Changes to a minibinder against a THD domain-containing protein from Gadiformes

Target sequence: MSKAVRYNKEQGTFIVERAGVYFLYCQVLFNEQESHYVKLDLVARGLKTQRLQCMEGYGTTPAAGPQLFHFLKPCQVSGLLRLDKGAELQAVTGASFKLHAFGKTSSSPHVFSIFKVN

Starting binder sequence: SDRKTLYLWYDSGEKIFYAEIYNSNGKLLQRAEIEADADEAEDYIELFRDFYSSFPNYDVYVEDRN

The predicted pose of the binder on its target:
Amino acid sequence: MSKAVRYNKEQGTFIVERAGVYFLYCQVLFNEQESHYVKLDLVARGLKTQRLQCMEGYGTTPAAGPQLFHFLKPCQVSGLLRLDKGAELQAVTGASFKLHAFGKTSSSPHVFSIFKVN
Amino acid sequence: SDRKTLYLWYDSGEKIFYAEIYNSNGKLLQRAEIEADADEAEDYIELFRDFYSSFPNYDVYVEDRN
């Protein structure tokens, strides 16, 4: 009996071991100052590329503060993908987007969950 | 519970199946872009429609945006 998904620690990806339909869920908390928007992609690479994404926009009226204003903005994405054996899954944010810091004993606000539906 | 609207369509020129979810205020919550040929896109439309139509708070639309 094999697991449906394994983690590739070297590349930071999940590898699909059994073909099927999967429900994916990812949440990332952004801590942004300057961007008009933030984006989170769940990318599946295999025979074809598949992408689930959320985007969160900011208005044109920034909040005032003692420094540049900050938005704590969750981006949640979920959905179904049909995945073949060997597909690689990765959560991707832009390099310029700032994630909310954690590193103490507090729980991570960032989640990546994968469930095989059938 | 907030009502959501799911739009599904296939762009045959790009060969990409799209799915977009909006909340009741018209805000785009998430988007799917899935490389697919026409047969695969029909499978995805059925899969998404069946799954999301099972929830009472979703309206699901299949569109032709070609």

All structures and binding outcomes here are computational predictions, with nothing measured at the bench.

Trial 1. With Y44W, predicted binding is better than that of the starting design. The starting binder has no reliable placement on the target, whereas Trp44, on the binder's first helix, rests against the target's Gln50, Leu81 and Arg82. The broad indole probably anchors the helix by covering the leucine and the aliphatic stems of its polar neighbours. This design becomes the baseline.

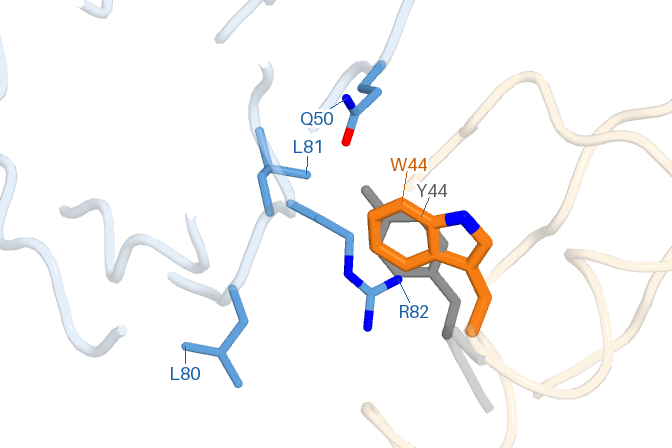
Y44W beside the target's Gln50, Leu80, Leu81 and Arg82, with the old side chain gray, the new one orange and target residues blue, as in every close-up. Dashes in these pictures mark polar contacts in a single prediction; the description keeps to bonds found in a majority of the models.

Trial 2. R31Q, in the binder's third strand, is predicted to weaken binding. Arg31 lies against the target's Gln53 and pairs with it backbone to backbone; with glutamine, the complex can no longer be modelled with confidence. Glutamine could make the same backbone bond, so the lost length or positive charge may be responsible. Arg31 stays.

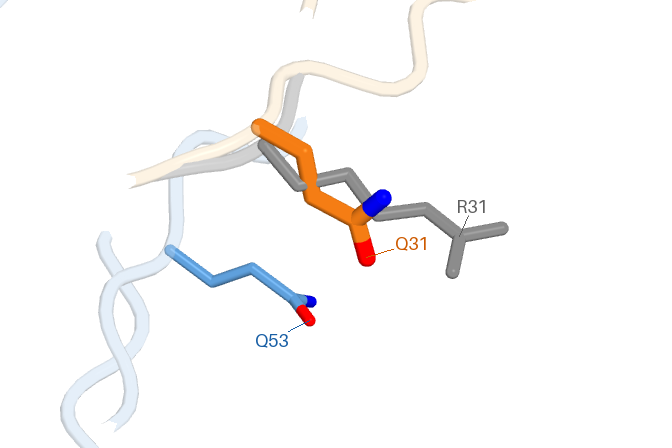
R31Q with the target's Gln53.

Trial 3. Relative to the baseline, R31P greatly weakens the predicted association. The pairing with the target's Gln53 gives way to an uncertain placement of the whole binder. Proline lacks an amide hydrogen and fits poorly within a β-strand, so it probably disrupts the edge that meets the target. It is discarded.

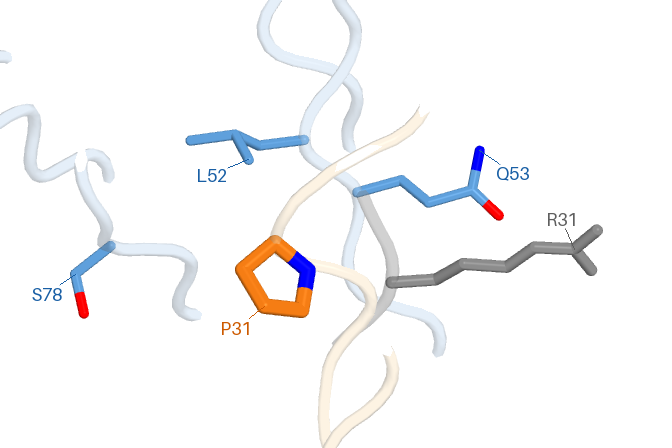
R31P laid onto the earlier design's pose, with the target's Leu52, Gln53 and Ser78.

Trial 4. Under R31K, interaction with the target is expected to be strongly favoured. Lys31 keeps both the backbone hydrogen bond and the packing that arginine has with the target's Gln53, so the contacts do not explain the gain. Perhaps this site suits a long, positive side chain and accommodates the slimmer one more easily. Lys31 joins Trp44 in the baseline.

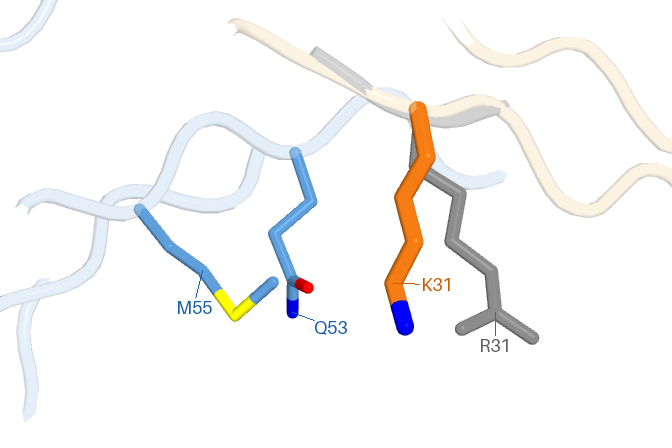
R31K with the target's Gln53 and Met55.

Trial 5. If E35D is introduced, the predicted result is a large impairment. Glu35, further along the third strand, leans on the target's Lys48 and Thr49 and bonds to the Thr49 backbone twice, once through its own backbone. With aspartate, no dependable binding mode emerges. The charge is unchanged, which points to the loss of one methylene's reach. Glu35 is retained.

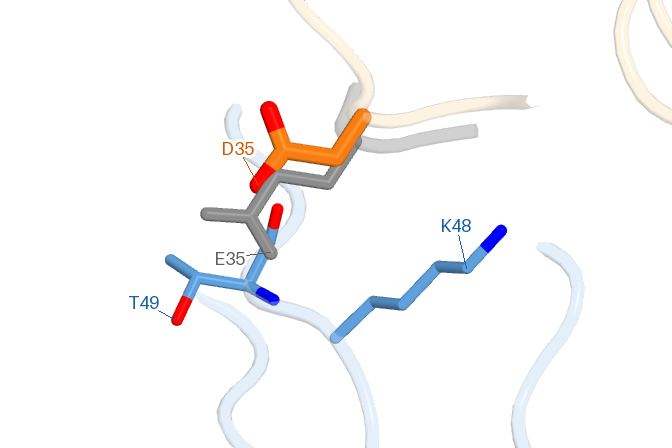
E35D with the target's Lys48 and Thr49.

Trial 6. After F51M, modelled binding is far worse than that of the baseline. Phe51, on the binder's helix, sits against the target's Phe23 and Leu80, while the methionine variant finds no convincing position. Methionine is also hydrophobic, but this patch apparently needs the flat, rigid face of a ring. The phenylalanine stays.

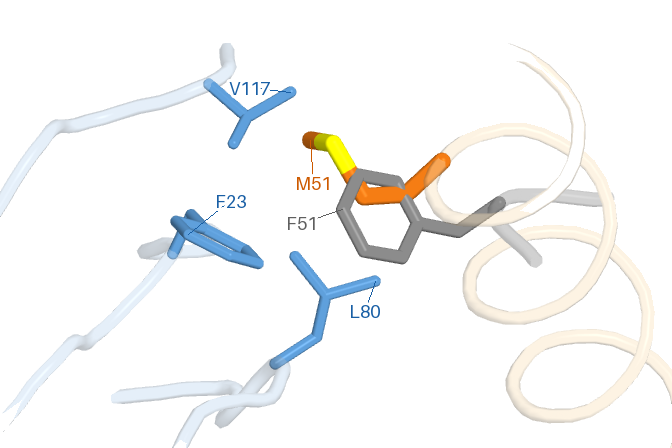
F51M with the target's Phe23, Leu80 and Val117.

Trial 7. L47V, one helical turn earlier, sharply weakens predicted binding. Leu47 nestles against the target's Val21 and Leu80, and with valine the docking becomes uncertain. Valine is shorter and its β-branch is less comfortable in a helix, so it may both leave a gap and unsettle this face of the binder. It is not kept.

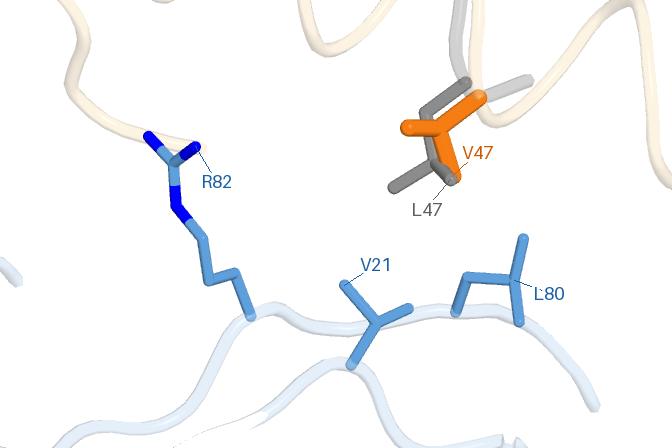
L47V with the target's Val21, Leu80 and Arg82.

Trial 8. Compared with the baseline, D43Y greatly weakens the computed association. The binder's Asp43, also on the helix, has no persistent contact with the target, yet tyrosine here leaves the complex without a reliable arrangement. The contacts offer no explanation; the added bulk or the lost negative charge could be at fault. Asp43 remains.

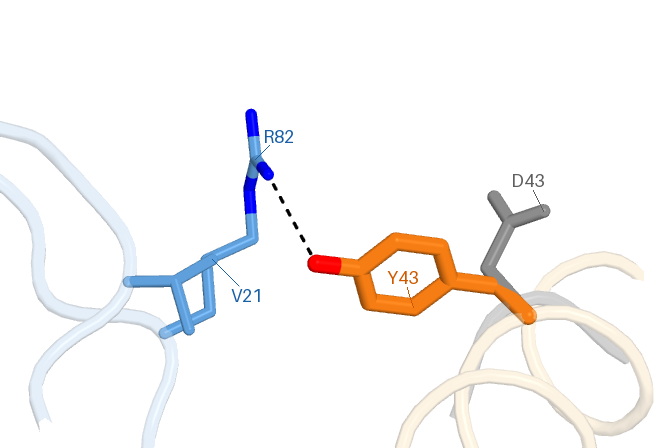
D43Y with the target's Val21 and Arg82.

Trial 9. With E40D, the interaction is predicted to be strongly disfavoured. Glu40, on the binder's helix, forms a salt bridge with the target's Lys48, and the aspartate variant cannot be placed confidently. As at binder position 35, keeping the charge is not enough, plausibly because the shorter side chain holds its carboxylate too far from the lysine. Glu40 is kept.

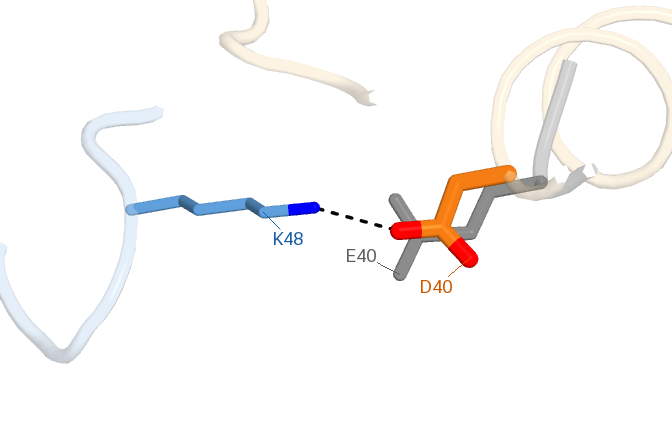
E40D with the target's Lys48.

Trial 10. For K31I, the computed verdict is a large impairment. Ile31 still pairs with and lies against the target's Gln53. Elsewhere, the binder's Glu33 gains a salt bridge to the target's Arg51 and its Phe48 settles on the target's Leu80, while its Asp37 loses a bridge to the target's Lys48. These shifts do not clearly account for the drop, but the variants at position 31 together suggest a preference for a long, flexible, positive side chain. Lys31 stays.

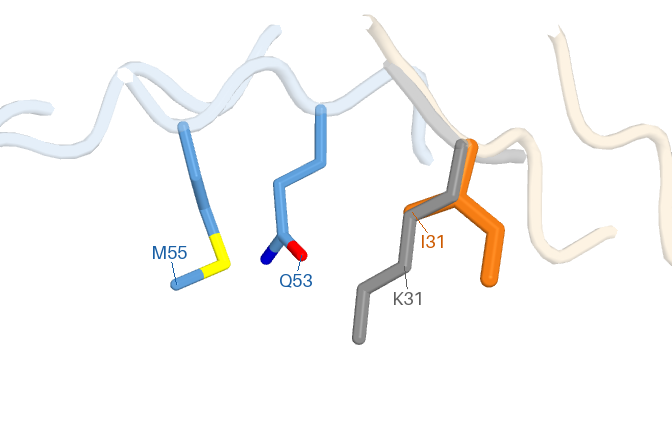
K31I with the target's Gln53 and Met55.

Trial 11. Predicted binding after F48H is on par with the baseline. The binder's Phe48, on the helix, only grazes the target's Leu80, while histidine makes fuller contact with it. The binder's Glu33 also gains a salt bridge to the target's Arg51, and Trp44 shifts from the target's Gln50 to Leu80. Binder Glu40 now leans on target Lys48, but Asp37 loses its bridge to that lysine and Ile34 leaves the target's Leu81. Gains and losses seem to cancel, and the change is not adopted.

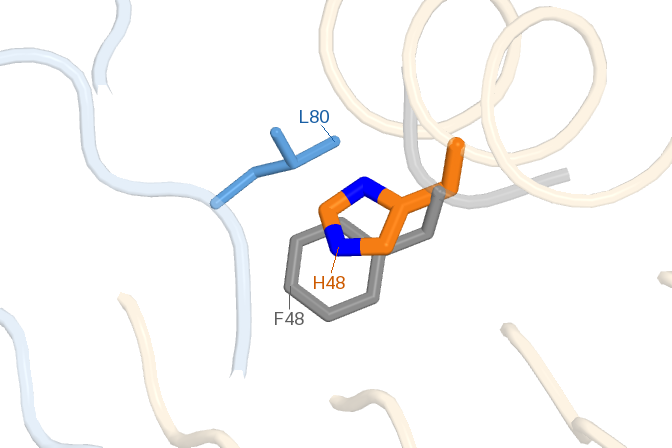
F48H with the target's Leu80.

Trial 12. F48W greatly strengthens predicted binding. Where phenylalanine just brushes the target's Leu80, Trp48 spreads across the target's Leu52, Gly79 and Leu80 and hydrogen-bonds to the Leu80 backbone. Glycine leaves room for a large ring, and the indole NH can donate to a backbone carbonyl. Histidine can donate too but brings no gain, so the larger surface probably matters. Trp48 enters the baseline alongside Lys31 and Trp44.

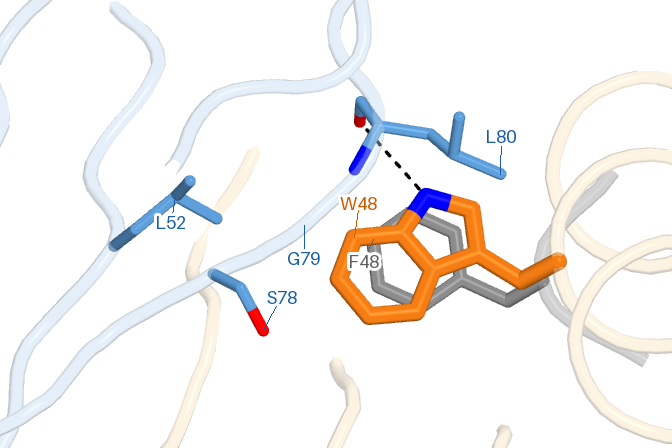
F48W with the target's Leu52, Ser78, Gly79 and Leu80.

Trial 13. Relative to this baseline, L29M does not appreciably alter the predicted association. Leu29, in the binder's third strand, skims the target's Gln53, Cys54 and Met55. Methionine extends that light touch to the target's Glu56 but engages none of them firmly, as one might expect at the rim of an interface. Leu29 is retained.

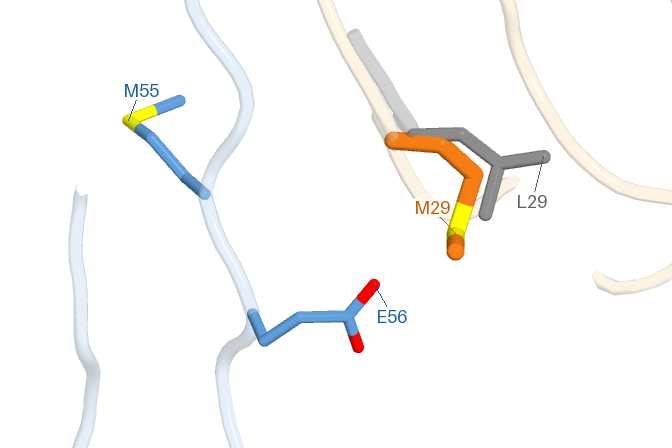
L29M with the target's Met55 and Glu56.

Trial 14. Under L29I, the modelled interaction is essentially unaffected. In place of leucine's glancing contacts, Ile29 forms a backbone-to-backbone hydrogen bond with the target's Met55. The binder's Leu28 and Lys31 also close onto that methionine, and its Gln30 bonds to the backbone of the target's Gln76. Isoleucine's liking for strands may extend the pairing, but the added contacts bring no evident benefit, and the baseline stands.

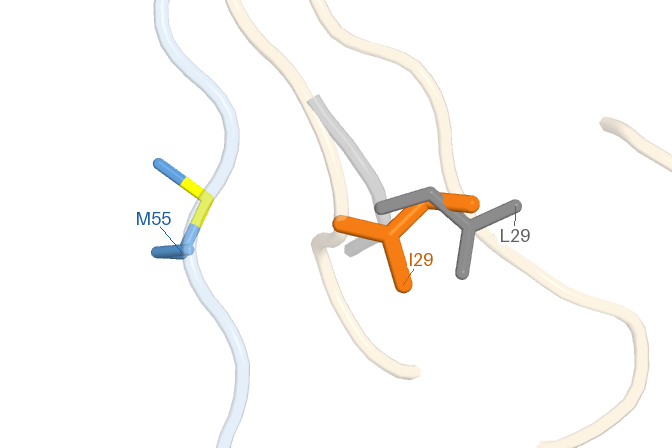
L29I with the target's Met55.

Trial 15. If E35I is introduced, the prediction is a large impairment. Ile35 still touches the target's Lys48 but loses glutamate's packing and both hydrogen bonds with the target's Thr49, and the binder's Asp37 loses its salt bridge to Lys48. Taken with the aspartate result, this suggests that the position needs both glutamate's length and its polar tip. Glu35 stays.

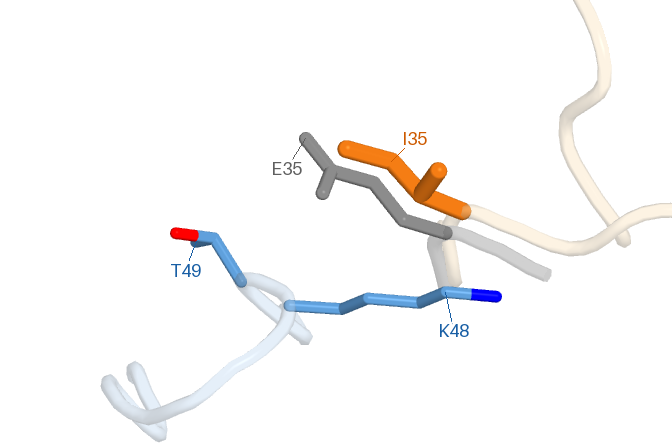
E35I with the target's Lys48 and Thr49.

Trial 16. With A32M, computed binding is far worse than that of the baseline. Ala32, in the middle of the binder's third strand, lightly touches the target's Arg51 and Leu52. Methionine presses on Leu52, and the binder's Gln30 gains contact with the target's Ser78, but its Glu35 loses contact with the target's Lys48 and both bonds to Thr49. The extra bulk probably levers the end of the strand away. Alanine is kept.

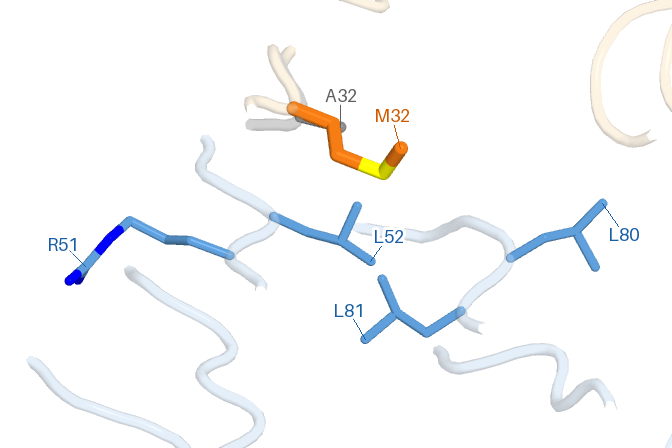
A32M with the target's Arg51, Leu52, Leu80 and Leu81.

Trial 17. K27Y leaves predicted binding about as it is. Lys27, in a binder loop, forms a salt bridge with the target's Glu56, whereas tyrosine makes no lasting contact. The bridge seems to contribute little, as is common for ion pairs exposed to water. The baseline keeps Lys27.

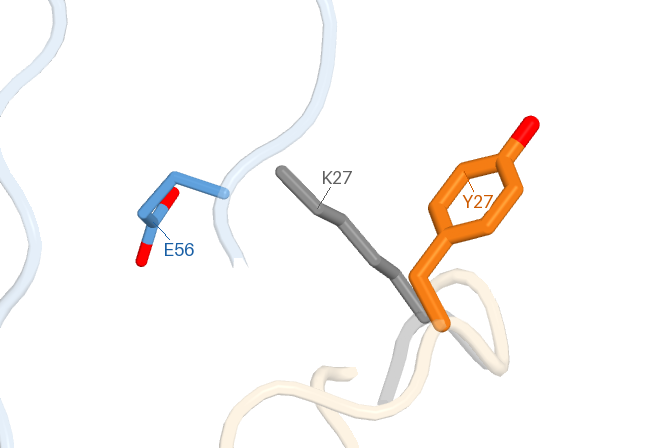
K27Y with the target's Glu56.

Trial 18. Against the baseline, D37L makes little difference to the computed association. Asp37, in the loop between the binder's third strand and its helix, forms a salt bridge with the target's Lys48; leucine only brushes that residue. The binder's Glu35 and Glu40 also engage the lysine, which may make this third acid dispensable. The change is not carried forward.

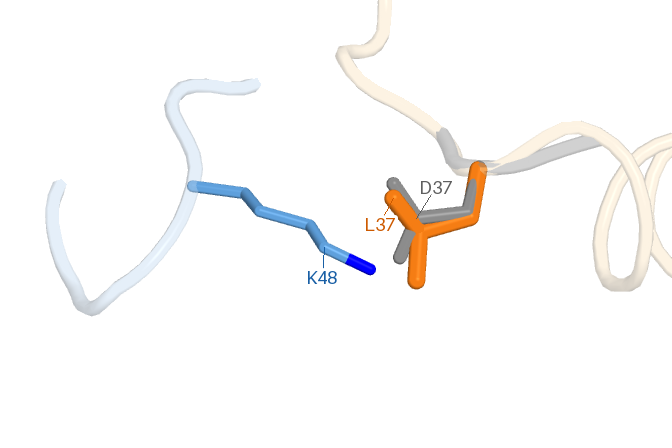
D37L with the target's Lys48.

Trial 19. With E33N, the interaction is expected to be largely unaffected. Asn33 keeps the backbone-to-backbone hydrogen bond that Glu33 makes with the target's Arg51, and the binder's Leu28 and Lys31 pick up contact with the target's Met55. This strand position appears to work mainly through its main chain, so the charge can go at little cost. Glu33 remains.

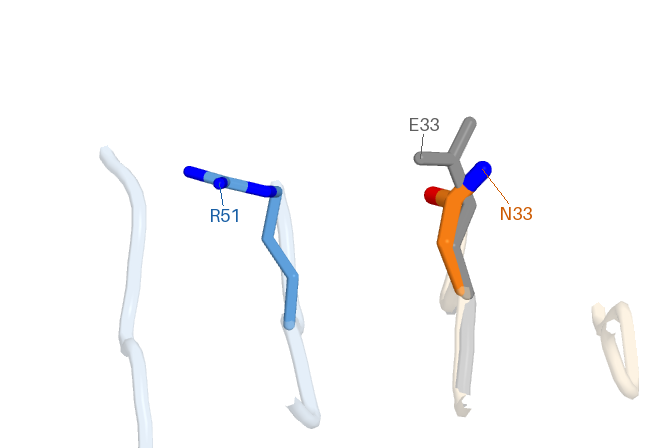
E33N with the target's Arg51.

The best design overall comes from trial 12 and carries Y44W, R31K and F48W. It has a confidently modelled interface and far better predicted binding than the starting design.

Final binder sequence: SDRKTLYLWYDSGEKIFYAEIYNSNGKLLQKAEIEADADEAEDWIELWRDFYSSFPNYDVYVEDRN

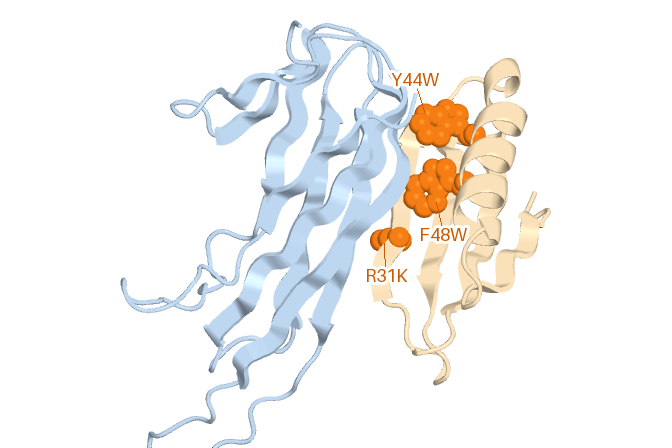
The whole final complex, with the target pale blue, the binder pale orange and the side chains that differ from the start shown as orange spheres.

For this target, the predictions favor a binder that pairs a strand with the target's Thr49, Arg51 and Gln53 and lays a hydrophobic helix face over the patch around its Leu80. On the helix, they favor tryptophan at 44 against the target's Gln50, Leu81 and Arg82, and tryptophan at 48 across its Leu52, Gly79 and Leu80. Leucine at 47 and phenylalanine at 51 complete that face, reaching the target's Val21 and Phe23 respectively.

On the binder's strand, the preference is for lysine at 31, a small residue at 32 and glutamate at 35, with another glutamate at helix position 40 to reach the target's Lys48. The binder's Gln30 and Ile34 also make contact but are untested, while positions 27, 29, 33 and 37 tolerate the changes tried.

The things to avoid are proline or a shorter, uncharged residue at 31, bulk at 32, shortened acids at 35 or 40, isoleucine at 35, tyrosine at 43, and smaller hydrophobic residues at 47 or 51. Extra contacts at the rim do little for predicted binding, and a contact gained at the expense of Glu35's bonds to the target's Thr49 looks a poor trade.